Q: How does a nanobody grip a site that combines lysine-rich helical surface, exposed hydrophobic side chains and a strand whose backbone offers hydrogen bonds? The target is the UPF0102 protein KS2013_1772 from Gammaproteobacteria.

Target sequence: MLSRQKGKQAEHYAEQLLKKSKLKLLERNFHSKHGEIDLIMQSENTLVFIEVRYRANTRHGSGAETVDYRKQQKIIKTAQFFLQQMKKYQHLNCRFDVVSVTLGHKSLSADWFKDAFQQSGW

Starting nanobody: QVQLVESGGGLVQPGGSLRLSCAASGFTFSSHDMNWVRQPPGKGLEWVSGITDDGDVKVYADSVEGRFTIIRDNDKKMVYLQMTSLKTEDTAVYYCAKDNRSENGITFEIIPHEGQGTQVTVSS

A model of the two together, with the target as the first chain:
Amino acid sequence: MLSRQKGKQAEHYAEQLLKKSKLKLLERNFHSKHGEIDLIMQSENTLVFIEVRYRANTRHGSGAETVDYRKQQKIIKTAQFFLQQMKKYQHLNCRFDVVSVTLGHKSLSADWFKDAFQQSGW
Amino acid sequence: QVQLVESGGGLVQPGGSLRLSCAASGFTFSSHDMNWVRQPPGKGLEWVSGITDDGDVKVYADSVEGRFTIIRDNDKKMVYLQMTSLKTEDTAVYYCAKDNRSENGITFEIIPHEGQGTQVTVSS
Repeated sequence: MLSRQKGKQAEHYAEQLLKKSKLKLLERNFHSKHGEIDLIMQSENTLVFIEVRYRANTRHGSGAETVDYRKQQKIIKTAQFFLQQMKKYQHLNCRFDVVSVTLGHKSLSADWFKDAFQQSGW
Repeated sequence: QVQLVESGGGLVQPGGSLRLSCAASGFTFSSHDMNWVRQPPGKGLEWVSGITDDGDVKVYADSVEGRFTIIRDNDKKMVYLQMTSLKTEDTAVYYCAKDNRSENGITFEIIPHEGQGTQVTVSS
């Protein structure tokens, strides 16, 4: 219960950080039969699929945040489904990012790992 | 040395309004995004609102959107939070804070203890 609430707070904080970095929100919590994507945003000519991770009171900036291979494949398949339905975005470059969020008593922090994983085949 | 001085808090009834102010000094104010965060009694920090260095982008937590407005004045080095339709859930110590962003733009941190905060209490 409490960690689920922290996860939602982390997603909200990540979204707002990315908006301040000039990304435009397209979709939240996009679902397919393959999985889900926390945030879909656009940065200029790049469509960005974002996984948000909540970390309880750990040191931030500790290195690359990774998403396991099985989760990556679910995200990639869900992104492909999104693009099949949204022709207007099919010409954009695509990128998969991870945002790792820490919600502490003394600070709020996030680490943004751009291009954290790629589609297989390219 | 960075200083952020919050003011304008107080005791109000539900549905009331307050305007919080934040006076900044000790850094190039116009080069930094600014935020309001709050700490409800006995809880951790909660991000409330942010505004970019040029004021072009204003962002709000879902819980306050439509009720709160963030404003900055780069000439006066001030940030404000205009709060309306206040609820008991808005009771907290409010802090303003600048963003700290790494040179590569991949680490973000908001540390509100650069200021003393201002108490907002919403109670019948």

A: The structures here are models, and every outcome reflects a prediction, not a measured affinity. Numbering runs sequentially along each chain and follows no antibody scheme.

In the starting model, binder Ile106, Phe108 and Ile110 pair their backbones with target Trp112, Ala110 and Leu108. Binder Val37, Leu45 and Trp47 surround target Leu108, while binder Asn35 and Asp99 hold target Lys20 on the helix. Each variant is compared with the parent sequence, meaning the best design so far.

Q: What does Asn35→Gln do in the binder?

A: It is predicted to be damaging. Asn35 hydrogen-bonds to target Lys20, and the variant has no reliable bound model. Glutamine keeps the amide but extends it by one carbon, which may spoil its alignment with the lysine.

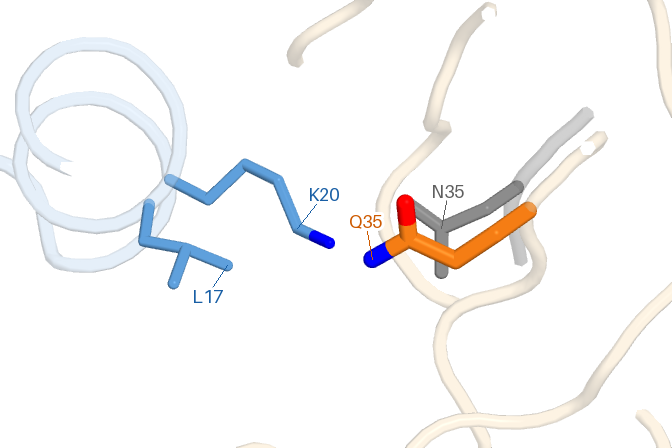
Asn35→Gln is shown with the old side chain in gray, the new one in orange, and target Leu17 and Lys20 in blue. Dashes in these pictures mark polar contacts in a single prediction; some don't hold up in repeat predictions, and the text doesn't count them.

Q: And Gly105→Val?

A: Predicted binding is much weaker. Binder Gly105 only grazes target Trp112, just ahead of the paired backbone segment. The variant cannot be placed with confidence, but a side chain that branches so near the backbone may distort the loop.

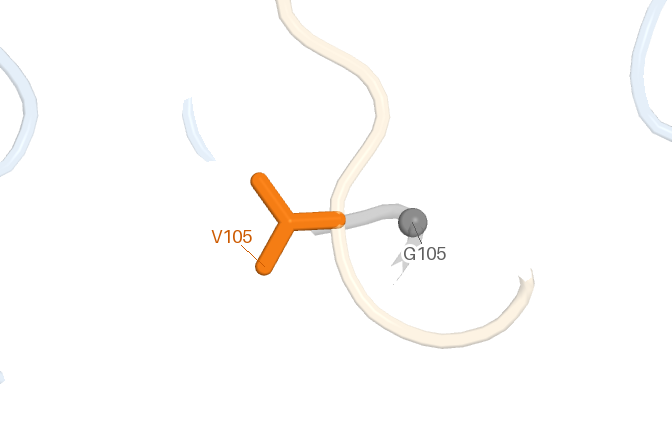
Gly105→Val is overlaid on the parent sequence's pose, with no target residue near enough to draw.

Q: How does Glu109→Gln fare?

A: It is predicted to be tolerated, with no real gain, and is not kept. Both side chains rest against target Ser109, suggesting that this contact does not need a negative charge.

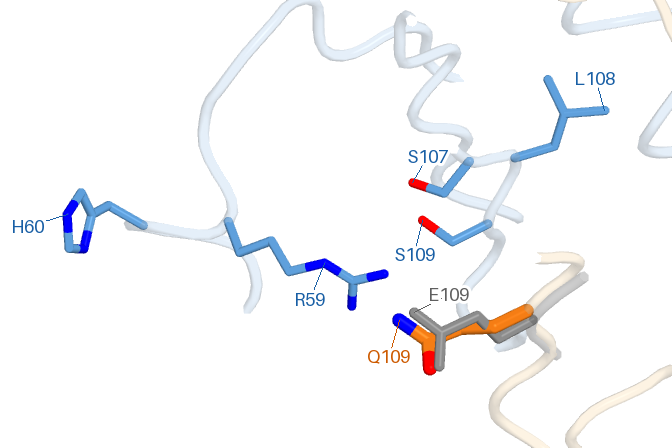
Glu109→Gln appears with target Arg59, His60, Ser107, Leu108 and Ser109.

Q: What about Thr52→Trp?

A: The calculation strongly disfavors it. Binder Thr52 lies against target Lys20, and no dependable complex emerges with tryptophan. Its large ring system probably needs more room than the helix leaves.

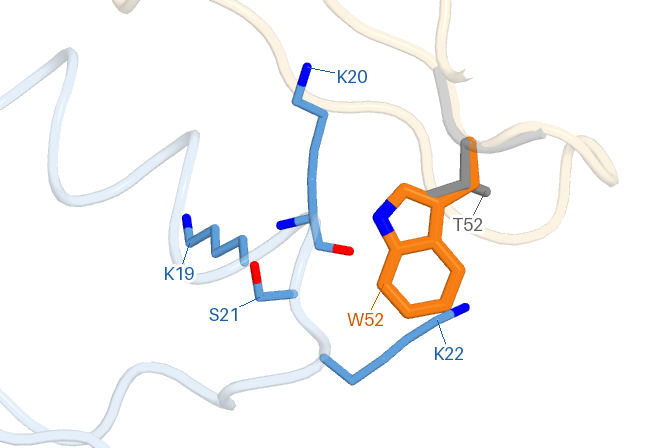
Thr52→Trp is overlaid on the parent sequence's pose beside target Lys19, Lys20, Ser21 and Lys22.

Q: And Thr52→Asp?

A: Predicted binding is about the same, so threonine stays. Aspartate trades the packing against target Lys20 for a salt bridge to target Lys22, while binder Leu45 loses contact with target His105. A small acid suits these lysines, but the gain and losses may cancel.

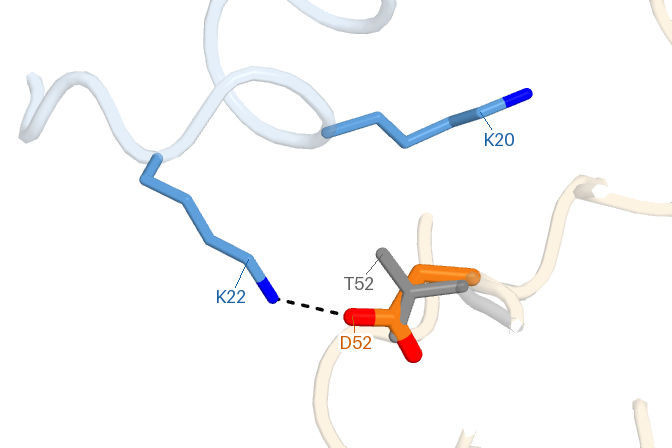
Thr52→Asp appears with target Lys20 and Lys22.

Q: What happens with Gly50→Ala?

A: This variant is predicted to bind worse. Binder Gly50 has no consistent target contact, and the variant's placement is uncertain, so contacts do not explain the result. Even a methyl group might crowd neighboring interface residues.

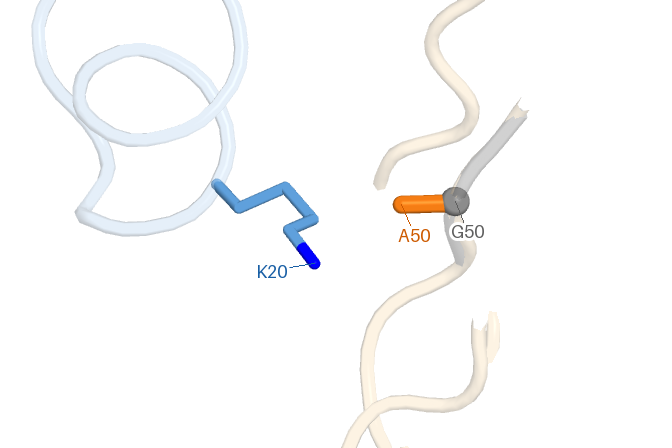
Gly50→Ala is overlaid on the parent sequence's pose near target Lys20.

Q: How about Asp33→Tyr + Thr107→Gln?

A: The pair is predicted to be very damaging. In the parent sequence, Asp33 brushes target Lys20 and Thr107 hydrogen-bonds to target Asp111; the variant gives no trustworthy arrangement. Removing an acid near the lysine could hurt, as could replacing a short hydroxyl side chain with a long amide, but the effects cannot be separated.

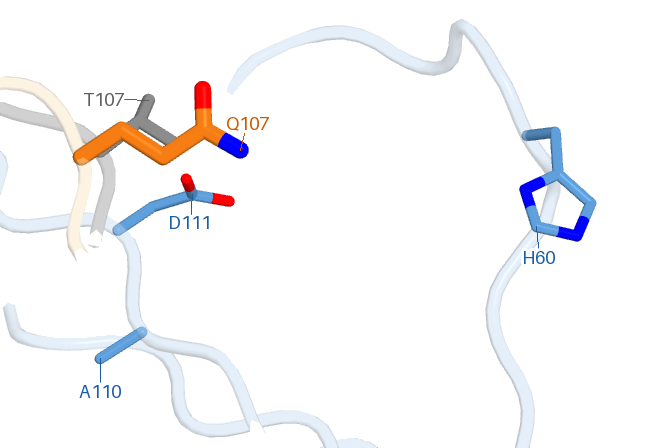
Thr107→Gln appears with target His60, Ala110 and Asp111.

Q: What does Ile110→Tyr do?

A: Predicted binding is weaker. Binder Ile110 sits against target Tyr13 and shares a backbone hydrogen bond with target Leu108. The variant's contacts are uncertain, though a longer, more polar aromatic side chain may fit poorly between helix and strand.

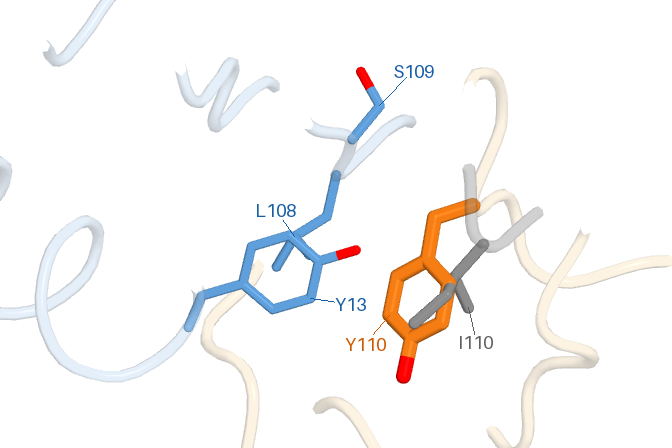
Ile110→Tyr appears with target Tyr13, Leu108 and Ser109.

Q: And Gly50→Ile + Val59→Leu?

A: This variant is heavily disfavored by the calculation. Binder Val59 touches target Gln16 and Gly50 has no regular partner, while neither replacement can be positioned reliably. Crowding at position 50 would agree with the alanine result, although the leucine may contribute too.

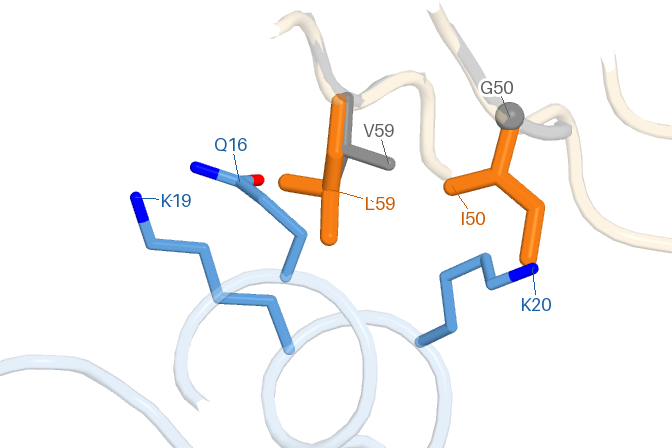
Gly50→Ile + Val59→Leu is overlaid on the parent sequence's pose with target Gln16, Lys19 and Lys20.

Q: What comes of Thr52→Tyr + Pro112→Asn?

A: It is predicted to bind far worse. The edits replace the threonine lying against target Lys20 and a proline that skims target Lys106 and Ser107, leaving no convincing complex. A ring at binder position 52 may again be too bulky, but the asparagine's share is unknown.

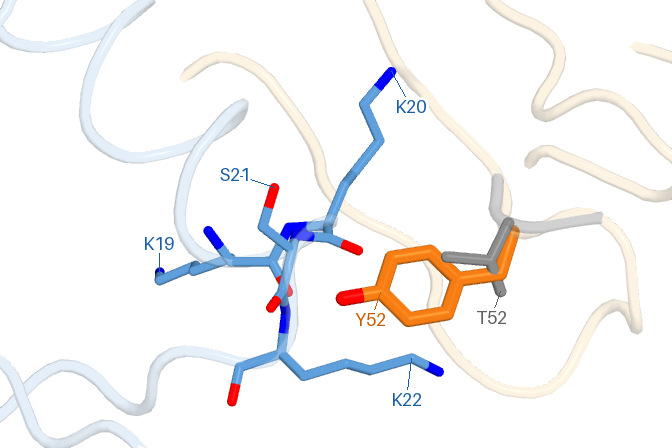
Thr52→Tyr is overlaid on the parent sequence's pose beside target Lys19, Lys20, Ser21 and Lys22.

Q: And Ser31→Asp + Pro112→Asp?

A: Predicted binding is much weaker. Binder Ser31 has no lasting target contact and Pro112 only a marginal one, and the variant's binding geometry is unresolved, so contacts offer little explanation. Adding acids is evidently no guarantee of predicted gains, even against a site rich in lysine.

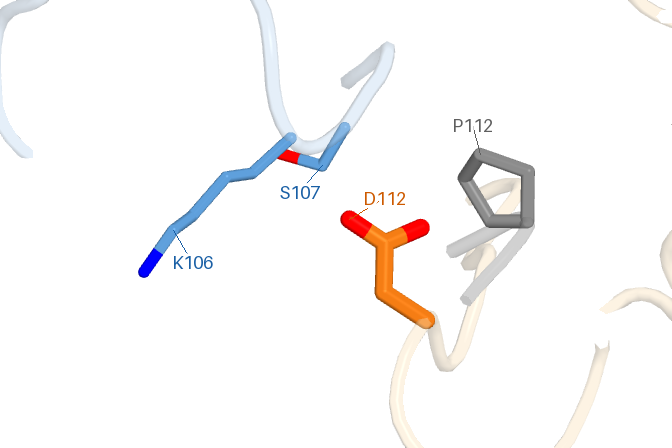
Pro112→Asp is overlaid on the parent sequence's pose near target Lys106 and Ser107.

Q: What about Ile106→Thr?

A: It is predicted to be advantageous, and this variant becomes the parent sequence. Threonine keeps the backbone hydrogen bond to target Trp112 and now packs against that residue as well. Elsewhere, binder Val57 gains contact with target Lys19. Threonine retains the branching that suits a strand, and its smaller size may let it settle closer to the tryptophan.

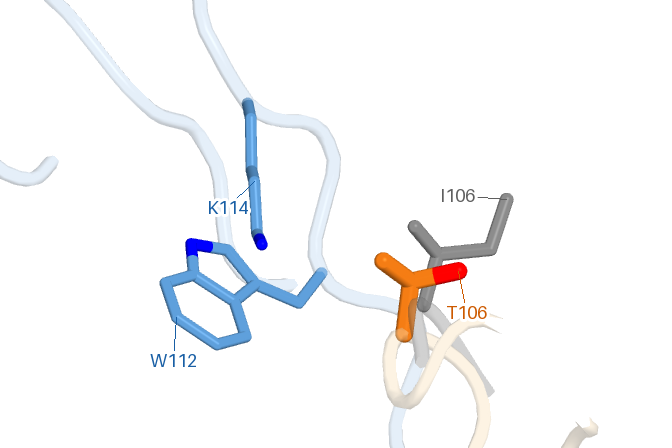
Ile106→Thr appears with target Trp112 and Lys114.

Q: How does Gly105→Lys + Pro112→Leu fare?

A: Predicted binding is stronger, and both edits are carried forward. Binder Lys105, like the glycine, only grazes target Trp112. Binder Leu112 turns proline's faint contact into packing and a backbone hydrogen bond with target Lys106. Binder Gln39 and Tyr95 also gain hydrogen bonds to that lysine, and Ile110 gains packing against target Leu108, though Val57 lets go of target Lys19.

Proline has a constrained backbone with no amide hydrogen, so replacing it may extend the strand pairing. That alone may not suffice, since the variants carrying asparagine or aspartate there were disfavored, albeit alongside other edits. At position 105, unbranched lysine may avoid valine's difficulty. Neither edit appears alone, so the credit belongs to the pair.

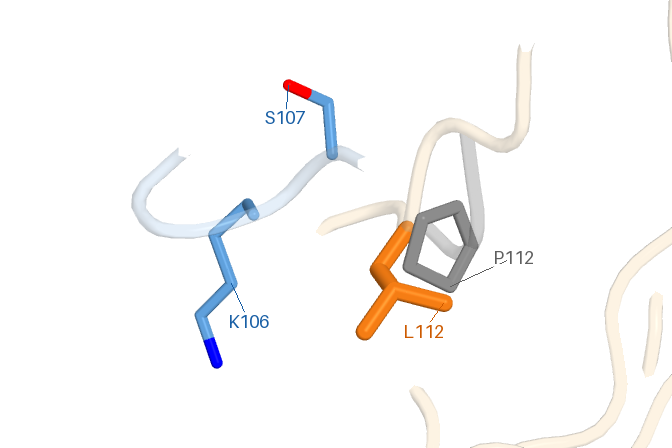
Pro112→Leu appears with target Lys106 and Ser107.

Q: What happens with Glu103→Pro + Ile110→Leu?

A: The calculation disfavors the pair, and it is dropped. Neither residue at binder position 103 steadily touches the target. Leu110 keeps isoleucine's packing against target Tyr13 and Leu108, along with the backbone bond, but binder Tyr95 loses its hydrogen bond to target Lys106. Either proline's rigidity or leucine's different shape could shift the loop.

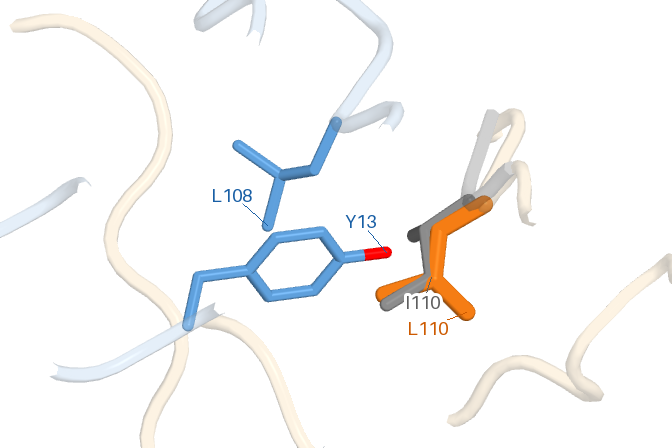
Ile110→Leu appears with target Tyr13 and Leu108.

Q: And Ile51→Arg?

A: This variant is predicted to bind better and becomes the parent sequence. Arginine, like isoleucine, makes only glancing contact with target Lys20, and binder Ile110 loses its packing against target Tyr13 and Leu108. These contacts do not account for the improvement.

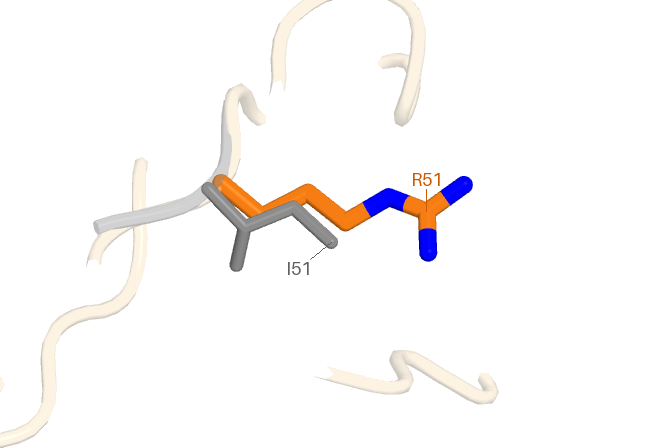
Ile51→Arg is shown with no target residue near enough to draw.

Q: What does Glu109→Tyr do?

A: It is predicted to be tolerated, without a clear benefit, so glutamate remains. Tyrosine lies against target Ser109 just as glutamate does, while binder Tyr95 loses its hydrogen bond to target Lys106. Together with the glutamine variant, this suggests a position that accepts quite different side chains.

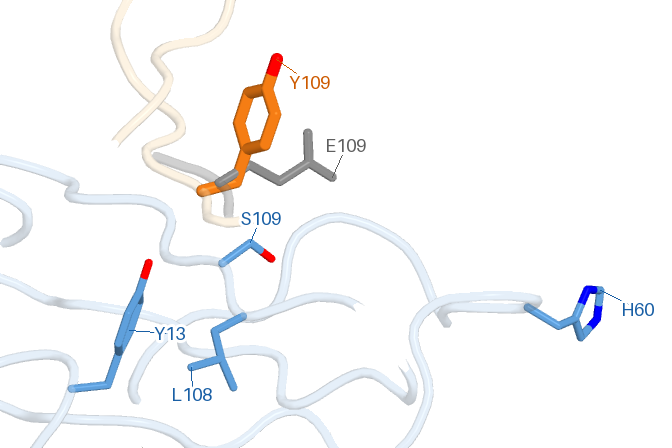
Glu109→Tyr appears with target Tyr13, His60, Leu108 and Ser109.

Q: Which design comes out best overall?

A: The one carrying Ile51→Arg + Gly105→Lys + Ile106→Thr + Pro112→Leu. It is predicted to bind far better than the starting nanobody, and its interface is modelled with confidence.

Final sequence: QVQLVESGGGLVQPGGSLRLSCAASGFTFSSHDMNWVRQPPGKGLEWVSGRTDDGDVKVYADSVEGRFTIIRDNDKKMVYLQMTSLKTEDTAVYYCAKDNRSENKTTFEIILHEGQGTQVTVSS

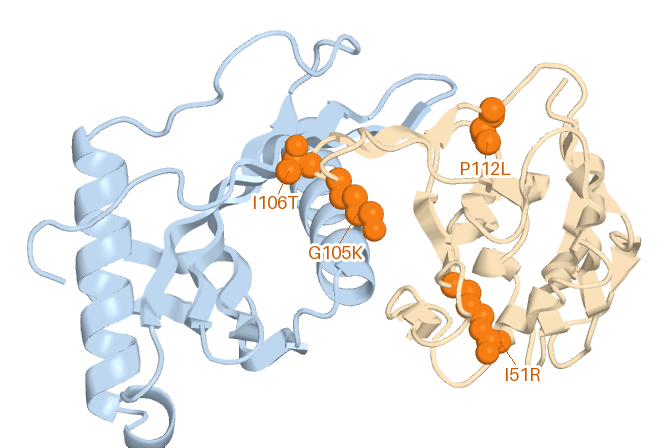
The whole final complex shows the target in pale blue and the binder in pale orange, with the side chains that differ from the start as orange spheres.

Q: What does this target want from a binder?

A: The predictions favor an extended run of backbone pairing, joining binder positions 106, 108, 110 and 112 to target Trp112, Ala110, Leu108 and Lys106. Along it, the favored design has a small threonine at 106, an aromatic Phe108 against target Leu17 and Trp112, isoleucine at 110, and leucine at 112, which arrives together with Lys105. Binder Thr107 hydrogen-bonds to target Asp111, and hydrophobic Val37 and Leu45 cover target Leu108.

On the helical side, the favored model meets target Lys20 with short polar side chains, binder Asn35 and Asp99. Binder Trp47 and Val59 lie against the helix, while Asp56 and Asp62 form salt bridges to target Lys22 and Arg28. Many of these positions are never varied, so their roles rest on the modelled contacts alone.

The predictions favor keeping binder Gly50 and a small residue at 52, prefer arginine at 51 for unclear reasons, and allow variety at 109. They argue against a longer amide at 35, valine at 105, tyrosine at 110 and large rings at 52.